# Shaping a minibinder against a helical face of a DUF4315 family protein

The binder covers a helical surface of its target, a DUF4315 family protein, where small and hydrophobic residues lie among acidic side chains and glutamines. Such a surface offers both nonpolar packing and partners for salt bridges and hydrogen bonds.

Target sequence: MDKLKKFELMEKIVRELDDLKRSQQAVLEKIGKIEVDNIELGDSRLEKILPDIYQRTAENSDAITELLGTFSETTEDFGNKNNVDQLRQQQEMDGNRNG

Starting minibinder, 70 residues: MSRAEREKTIRILKRRYAINAPVPEEKLAEARREARARGMSERDRRDIEKLRRAFQAYLRRLAEEIAALQ

Predicted structure:
Amino acid sequence: MDKLKKFELMEKIVRELDDLKRSQQAVLEKIGKIEVDNIELGDSRLEKILPDIYQRTAENSDAITELLGTFSETTEDFGNKNNVDQLRQQQEMDGNRNG
Amino acid sequence: MSRAEREKTIRILKRRYAINAPVPEEKLAEARREARARGMSERDRRDIEKLRRAFQAYLRRLAEEIAALQ
């Protein structure tokens, strides 16, 4: 895989991890709303199971947040090490000549 | 329970408290809006106050769980 294509895939993955992190936050918020609604209902299965689901989701959220941070750093380092800004600029100049 | 496991549990419970704490107030505001649309009867007022107390007790229990682990 050429270096510019690899870098662009890494950038895409960073954006996908950020979206995944935001999705996990939305899951935690939805669990919270169900838990609060259940205060009125008092269903024992919801009372027992939802805190466990919250725990596991929160642990996944933490792992995703850490991965996003370290992978973002890796992506930046790759971009700097391989002069991807220069490679991207060259690609744009080539496209303009063909256009 | 190990120290690392306890610290993780506390962190997650605090996050749960922070996420869940605004939800009761949103629910109470909705209940008040619906009751006002119906004319805010005495029964409506009692039901809303009962709900408020239940939500307060729920948040208190969460805070007590956090305190018990620290």

The binder's first helix runs across target Leu28, Gly32, Val36, Tyr54 and Ala58, while its second meets target Val36, Ile39 and Glu40. All structures and binding outcomes described here are computed predictions, not measurements. Each design is made from the running best, initially the starting sequence, and headings name binder residues.

## Isoleucine in place of Arg15, histidine in place of Asn20, aspartate in place of Val23

In the first helix, Arg15 hydrogen bonds to target Gln25 and Ser61, lies against target Leu28 and pairs with target Asp62. Asn20 touches target Gly32 and Glu35, and Val23 rests on target Lys33 and Val36. Together the substitutions are predicted to weaken binding greatly. No reliable pose emerges, but losing arginine's polar network and adding a carboxylate near an acidic surface are plausible causes.

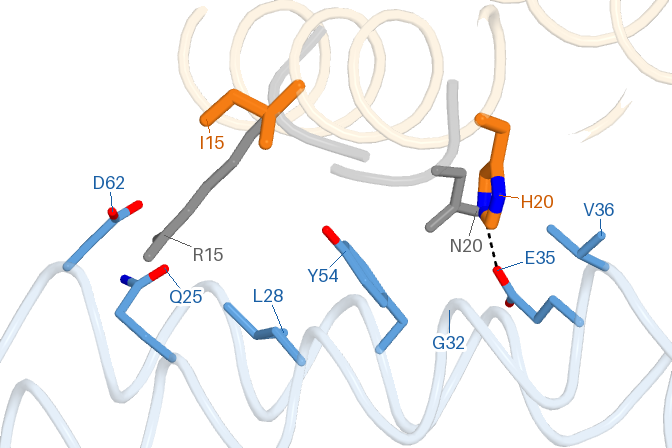
Isoleucine in place of Arg15 and histidine in place of Asn20, with old side chains gray, new ones orange, and target residues, including Gln25, Glu35 and Asp62, blue. Here and below, any dashes link polar atoms that lie close in one sampled model; the discussion ignores those that don't recur across predictions.

## Isoleucine in place of Leu51, serine in place of Ala54, tyrosine in place of Phe55

In the second helix, Leu51 meets target Glu40, Ala54 grazes target Ile39, and Phe55 covers target Val36 and Ile39. The design comes out behind in the prediction. Its placement is uncertain, though added hydroxyls may suit this nonpolar patch poorly.

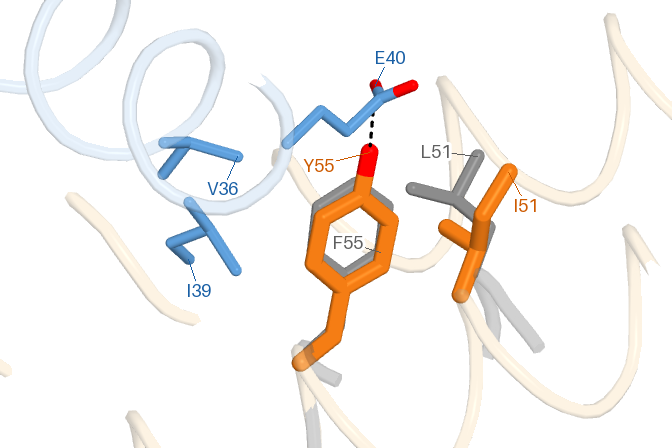
Tyrosine in place of Phe55 and isoleucine in place of Leu51, beside target Val36, Ile39 and Glu40.

## Phenylalanine in place of Tyr58

Tyr58, in the second helix, leans on target Ile39. Removing just its hydroxyl is predicted to weaken binding. The position may prefer a polar group, although there is no dependable pose to show why.

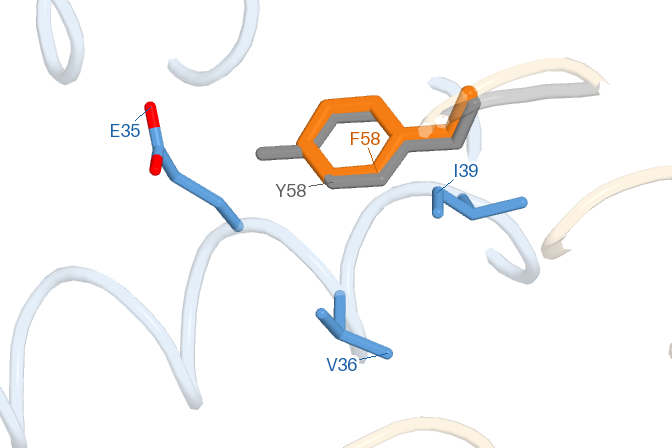
Phenylalanine in place of Tyr58, near target Glu35, Val36 and Ile39.

## Tyrosine in place of Arg11, methionine in place of Arg15, tyrosine in place of Phe55

Arg11 brushes target Asp62, with which Arg15 forms a salt bridge, and Phe55 covers target Val36 and Ile39. This design falls far behind in the prediction and cannot be placed with confidence. Removing positive charge opposite the aspartate may contribute.

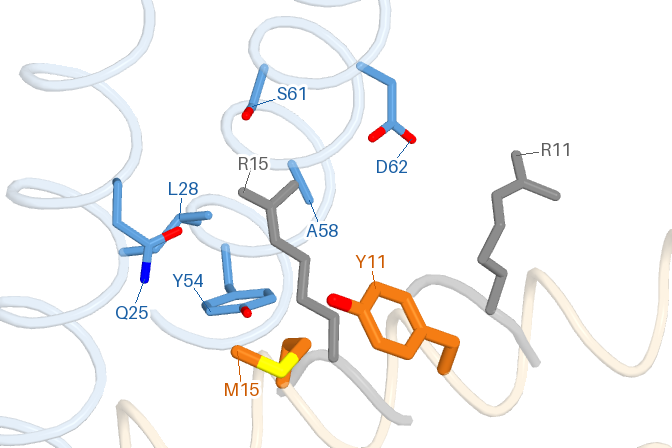
Methionine in place of Arg15 and tyrosine in place of Arg11, overlaid on the earlier pose near target Gln25, Ser61 and Asp62.

## Tyrosine in place of Ile12, leucine in place of Val23 and of Tyr58

Ile12 nestles against target Tyr54, Gln55 and Ala58, Val23 against target Lys33 and Val36, and Tyr58 against target Ile39. Predicted binding weakens, and the pose is unresolved. Crowding in the first helix or lost polarity at position 58 could be responsible.

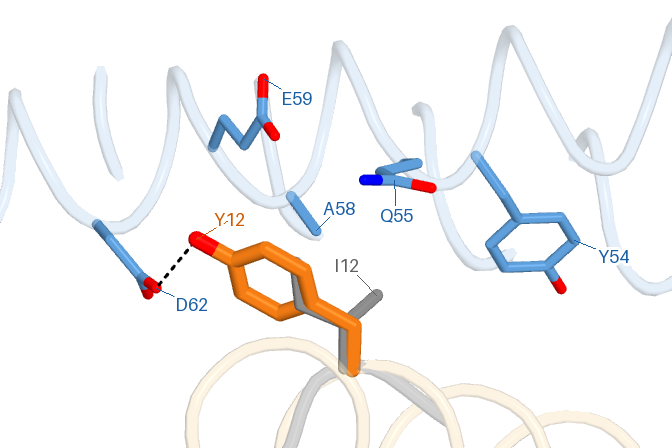
Tyrosine in place of Ile12, with target Tyr54, Gln55 and Ala58.

## Arginine in place of Lys8, threonine in place of Arg15, arginine in place of Pro24

Lys8 forms a salt bridge with target Glu59, Arg15 reaches target Gln25, Ser61 and Asp62, and Pro24 touches target Val36. The prediction puts this design behind, without a trustworthy pose. Threonine is probably too short to reach the partners of Arg15, though its effect is not isolated.

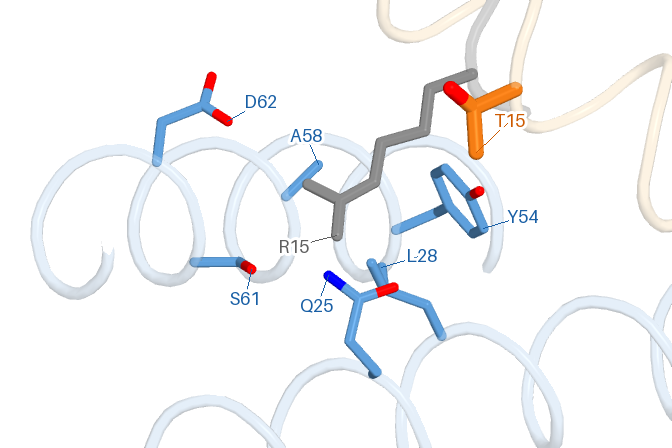
Threonine in place of Arg15, with target Gln25, Leu28, Ser61 and Asp62.

## Histidine in place of Asn20, isoleucine in place of Pro24, glutamate in place of Arg43

Asn20 sits over target Gly32 and hydrogen bonds to target Glu35, Pro24 meets target Val36, and Arg43 in the second helix has no stable partner. Predicted binding is essentially unchanged, so the starting sequence remains the running best. His20 keeps the hydrogen bond and, like Ile24, touches target Val36, while Ile19 loses contact with target Glu29. These small shifts may offset each other.

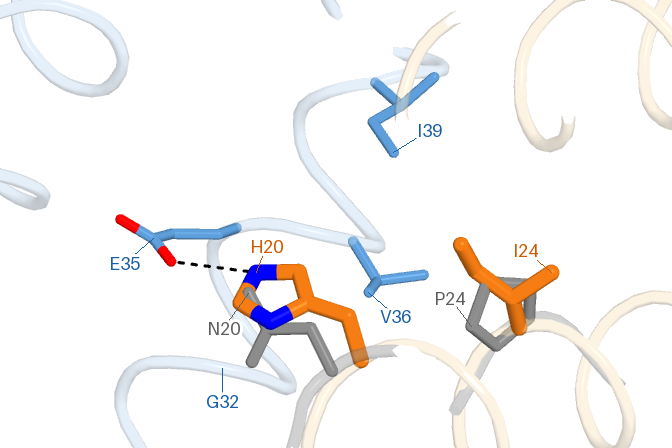
Histidine in place of Asn20 and isoleucine in place of Pro24, near target Gly32, Glu35 and Val36.

## Arginine in place of Lys8, histidine in place of Asn20, asparagine in place of Tyr58

Lys8 pairs with target Glu59, Asn20 contacts target Gly32 and Glu35, and Tyr58 rests on target Ile39. The combination is predicted to strengthen binding and becomes the running best.

His20 fits against target Gly32, Glu35 and Val36 with the hydrogen bond intact, Asn58 still meets target Ile39, and Arg8 only skims target Asp62. Elsewhere, Ile19 gains contact with target Gly32 and Arg15 loses its bond to target Gln25. Broader packing by histidine may help, but the previous design also contains it and gains nothing, so the credit belongs to the set.

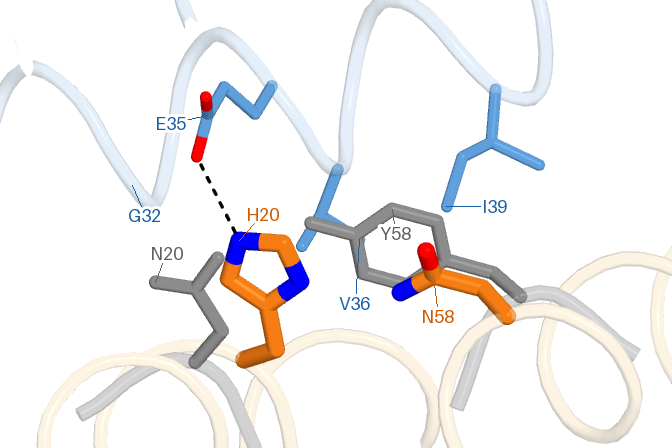
Histidine in place of Asn20 and asparagine in place of Tyr58, with target Gly32, Glu35, Val36 and Ile39.

## Isoleucine in place of Arg8, proline in place of Leu51, serine in place of Ala54

Arg8 lightly touches target Asp62, Leu51 lies against target Glu40, and Ala54 grazes target Ile39. Modelled binding weakens sharply, with no convincing pose. Proline lacks a backbone amide hydrogen and may disrupt the second helix.

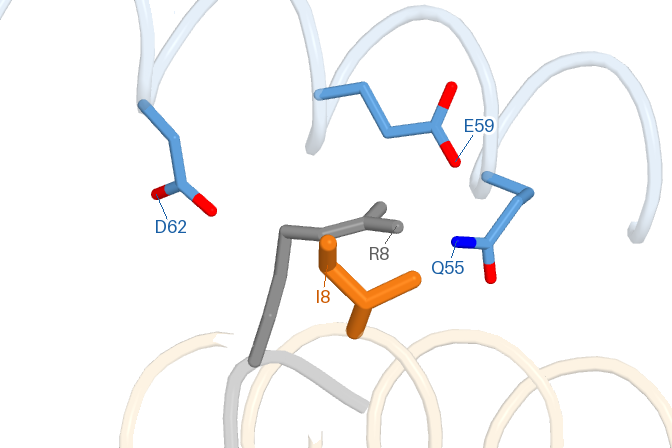
Isoleucine in place of Arg8, overlaid on the earlier pose near target Gln55, Glu59 and Asp62.

## Glutamine in place of Thr9

Thr9, in the first helix, makes no lasting contact with the target. This design comes out ahead in the prediction and is carried forward. Gln9 hydrogen bonds to target Gln55, and Arg15 recovers its bond to target Gln25. The longer side chain apparently spans a gap that threonine cannot.

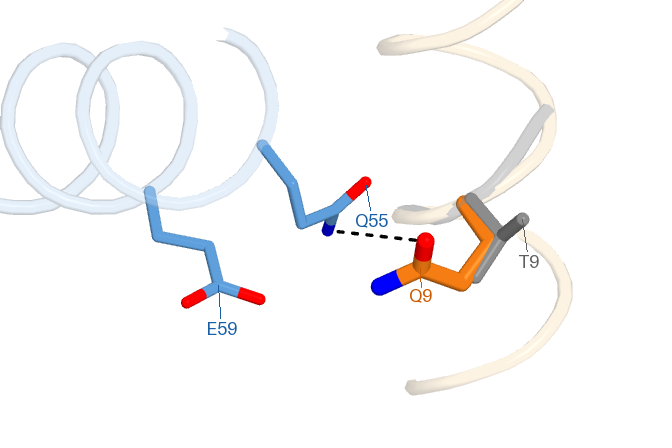
Glutamine in place of Thr9, beside target Gln55 and Glu59.

## Tryptophan in place of Phe55

Phe55 lies across target Val36 and Ile39. Enlarging the ring is predicted to weaken binding. Trp55 still touches target Ile39 but trades packing against target Val36 for a hydrogen bond to its backbone, and Arg15 loses its bonds to target Gln25 and Ser61. The bulkier ring may shift the binder enough to disturb distant contacts.

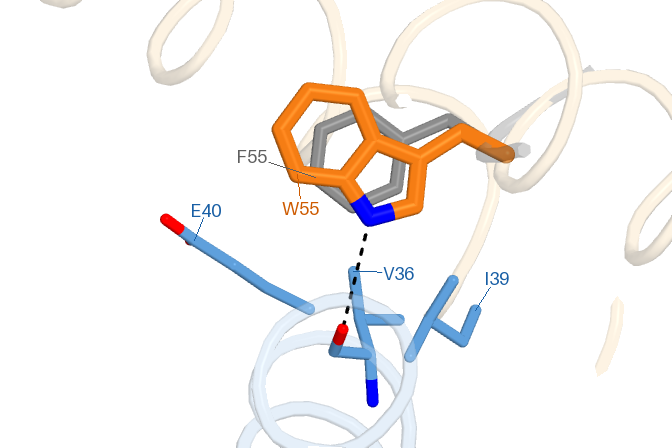
Tryptophan in place of Phe55, with target Val36, Ile39 and Glu40.

## Histidine in place of Tyr17

Tyr17 belongs to the first helix but does not consistently engage the target. The prediction is about level, and the substitution is not kept. His17 finds no partner either, which probably explains the indifference.

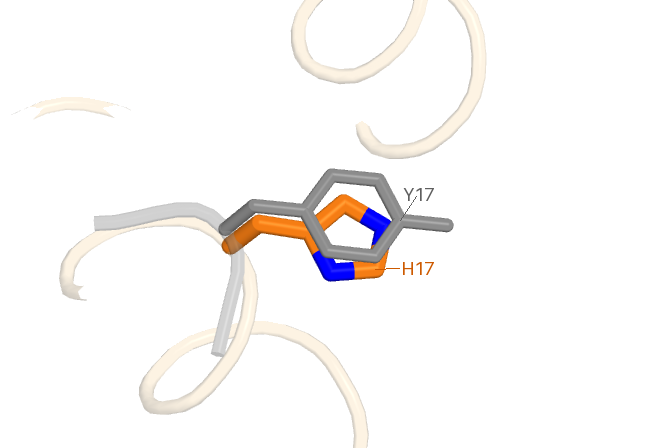
Histidine in place of Tyr17, with no target residue near enough to draw.

## Arginine in place of Ala4, threonine in place of Pro24, leucine in place of Ala31

Of these first-helix residues, only Pro24 steadily touches the target, at Val36. The design moves ahead in the prediction and becomes the running best. Thr24 barely reaches target Val36, and Arg4 and Leu31 have no regular partners. Val23 gains packing against target Lys33, while Lys27 loses packing against target Asp37 but remains paired with it. These contacts do not clearly explain the gain.

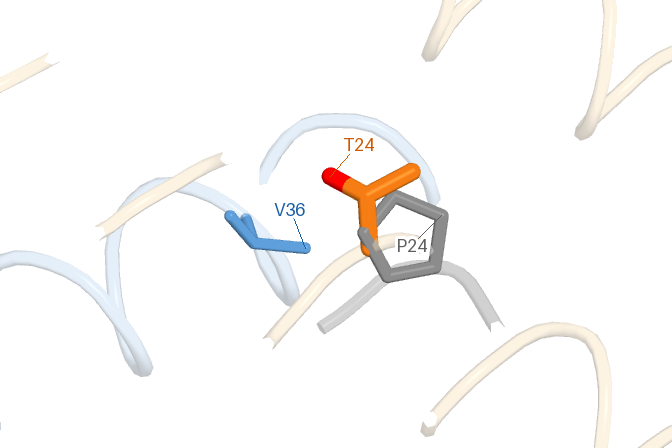
Threonine in place of Pro24, near target Val36.

## Glutamine in place of Arg8, phenylalanine in place of Lys27, tyrosine in place of Leu51

In the running best, salt bridges link Arg8 to target Glu59 and Lys27 to target Asp37 and Glu40, the last also touched by Leu51. The substitutions are predicted to weaken binding. Gln8 hydrogen bonds to target Asp62, and Phe27 and Tyr51 lie against target Glu40, with Tyr51 adding a hydrogen bond. Neutral contacts seem a poor exchange for charge pairing.

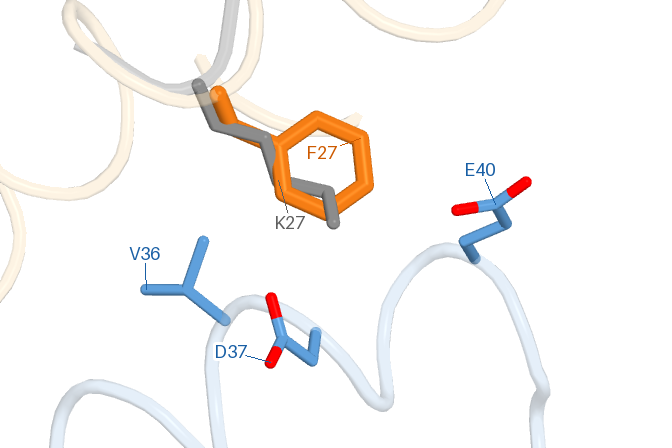
Phenylalanine in place of Lys27, with target Val36, Asp37 and Glu40.

## Tryptophan in place of Ile12, glycine in place of Arg15, tyrosine in place of Arg16

Ile12 contacts target Tyr54, Gln55 and Ala58, and Arg15 contacts target Gln25, Leu28 and Ser61. Arg16 pairs with target Glu35 and lies along target Pro51 and Tyr54. In the prediction, this design comes out behind.

Trp12 leaves target Tyr54 and hydrogen bonds to target Asp62, Gly15 scarcely touches the target, and Tyr16 replaces the salt bridge with a hydrogen bond. Gln9 also loses its bond to target Gln55. The new rings probably cannot make up for the missing arginines.

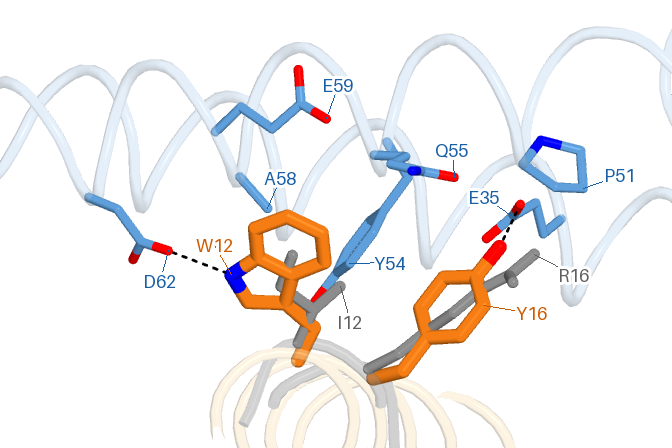
Tryptophan in place of Ile12 and tyrosine in place of Arg16, among target Glu35, Tyr54, Gln55 and Asp62.

## Glycine in place of Ala18, arginine in place of Glu25, glutamate in place of Arg61

Ala18 and Glu25 in the first helix and Arg61 in the second have no persistent target contacts. Predicted binding hardly moves, and the running best stands. The replacements also stay disengaged, which is the likely reason even charge reversals are tolerated.

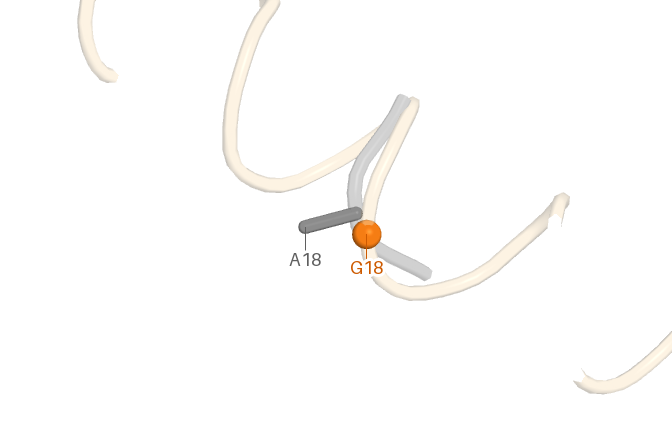
Glycine in place of Ala18, with no target residue close enough to show.

## Valine in place of Arg16, phenylalanine in place of Ile19, leucine in place of Asn58

Arg16 bridges to target Glu35, Ile19 fits among target Leu28, Glu29, Gly32 and Tyr54, and Asn58 meets target Ile39. Binding is predicted to weaken greatly, and no firm pose results. A lost salt bridge, crowding at position 19 and lost polarity at position 58 could each contribute.

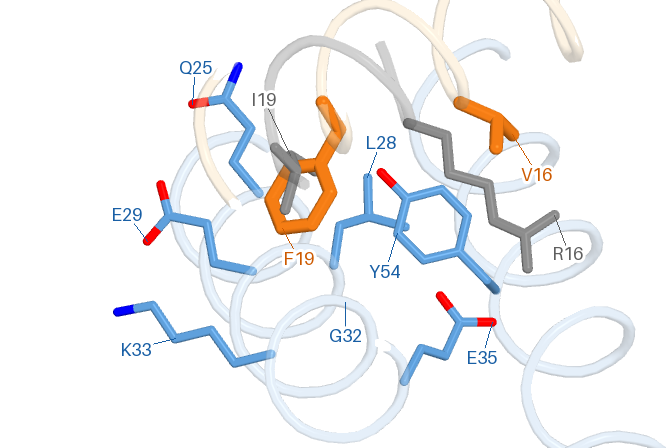
Phenylalanine in place of Ile19 and valine in place of Arg16, with target Leu28, Gly32, Glu35 and Tyr54.

## The final design and what the predictions favor

The best design overall carries Arg4, Arg8, Gln9, His20, Thr24, Leu31 and Asn58. It comes out far ahead of the start in the prediction, with a confidently modelled interface.

Final sequence: MSRRERERQIRILKRRYAIHAPVTEEKLAELRREARARGMSERDRRDIEKLRRAFQANLRRLAEEIAALQ

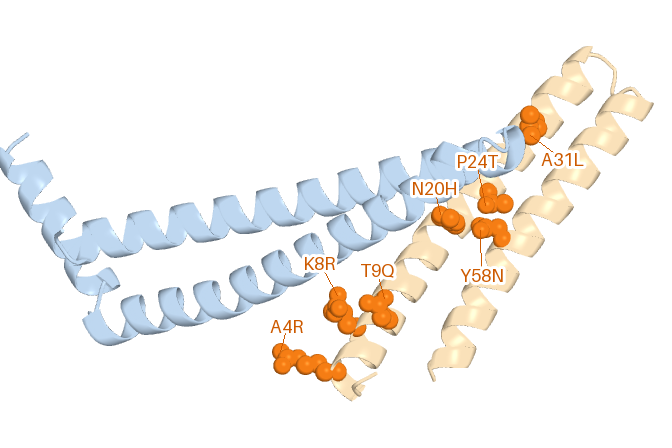
The final complex, with the target pale blue, the binder pale orange and side chains that differ from the start as orange spheres.

The predictions favor a first helix that meets the target's acids with long, basic side chains: Arg8 at target Glu59, Arg11 at target Asp62, Arg16 at target Glu35, and Lys27 at target Asp37 and Glu40. Hydrogen bonds extend this network, from Arg15 to target Gln25 and Ser61, from His20 to target Glu35, and from Gln9 to target Gln55. Gln9 is the only substitution shown to help on its own. Between these, the compact aliphatic residues Ile12, Ile19 and Val23 supply packing. In the second helix, the favored arrangement is Leu51 against target Glu40, Phe55 over target Val36 and Ile39, and a polar residue at position 58.

The predictions disfavor tryptophan at binder position 55 and phenylalanine at 58, each tested alone. Combined substitutions argue, less directly, against removing Arg15, Arg16 or Lys27, putting aromatic rings at positions 12 or 19, placing an acid at 23, and introducing proline into the second helix.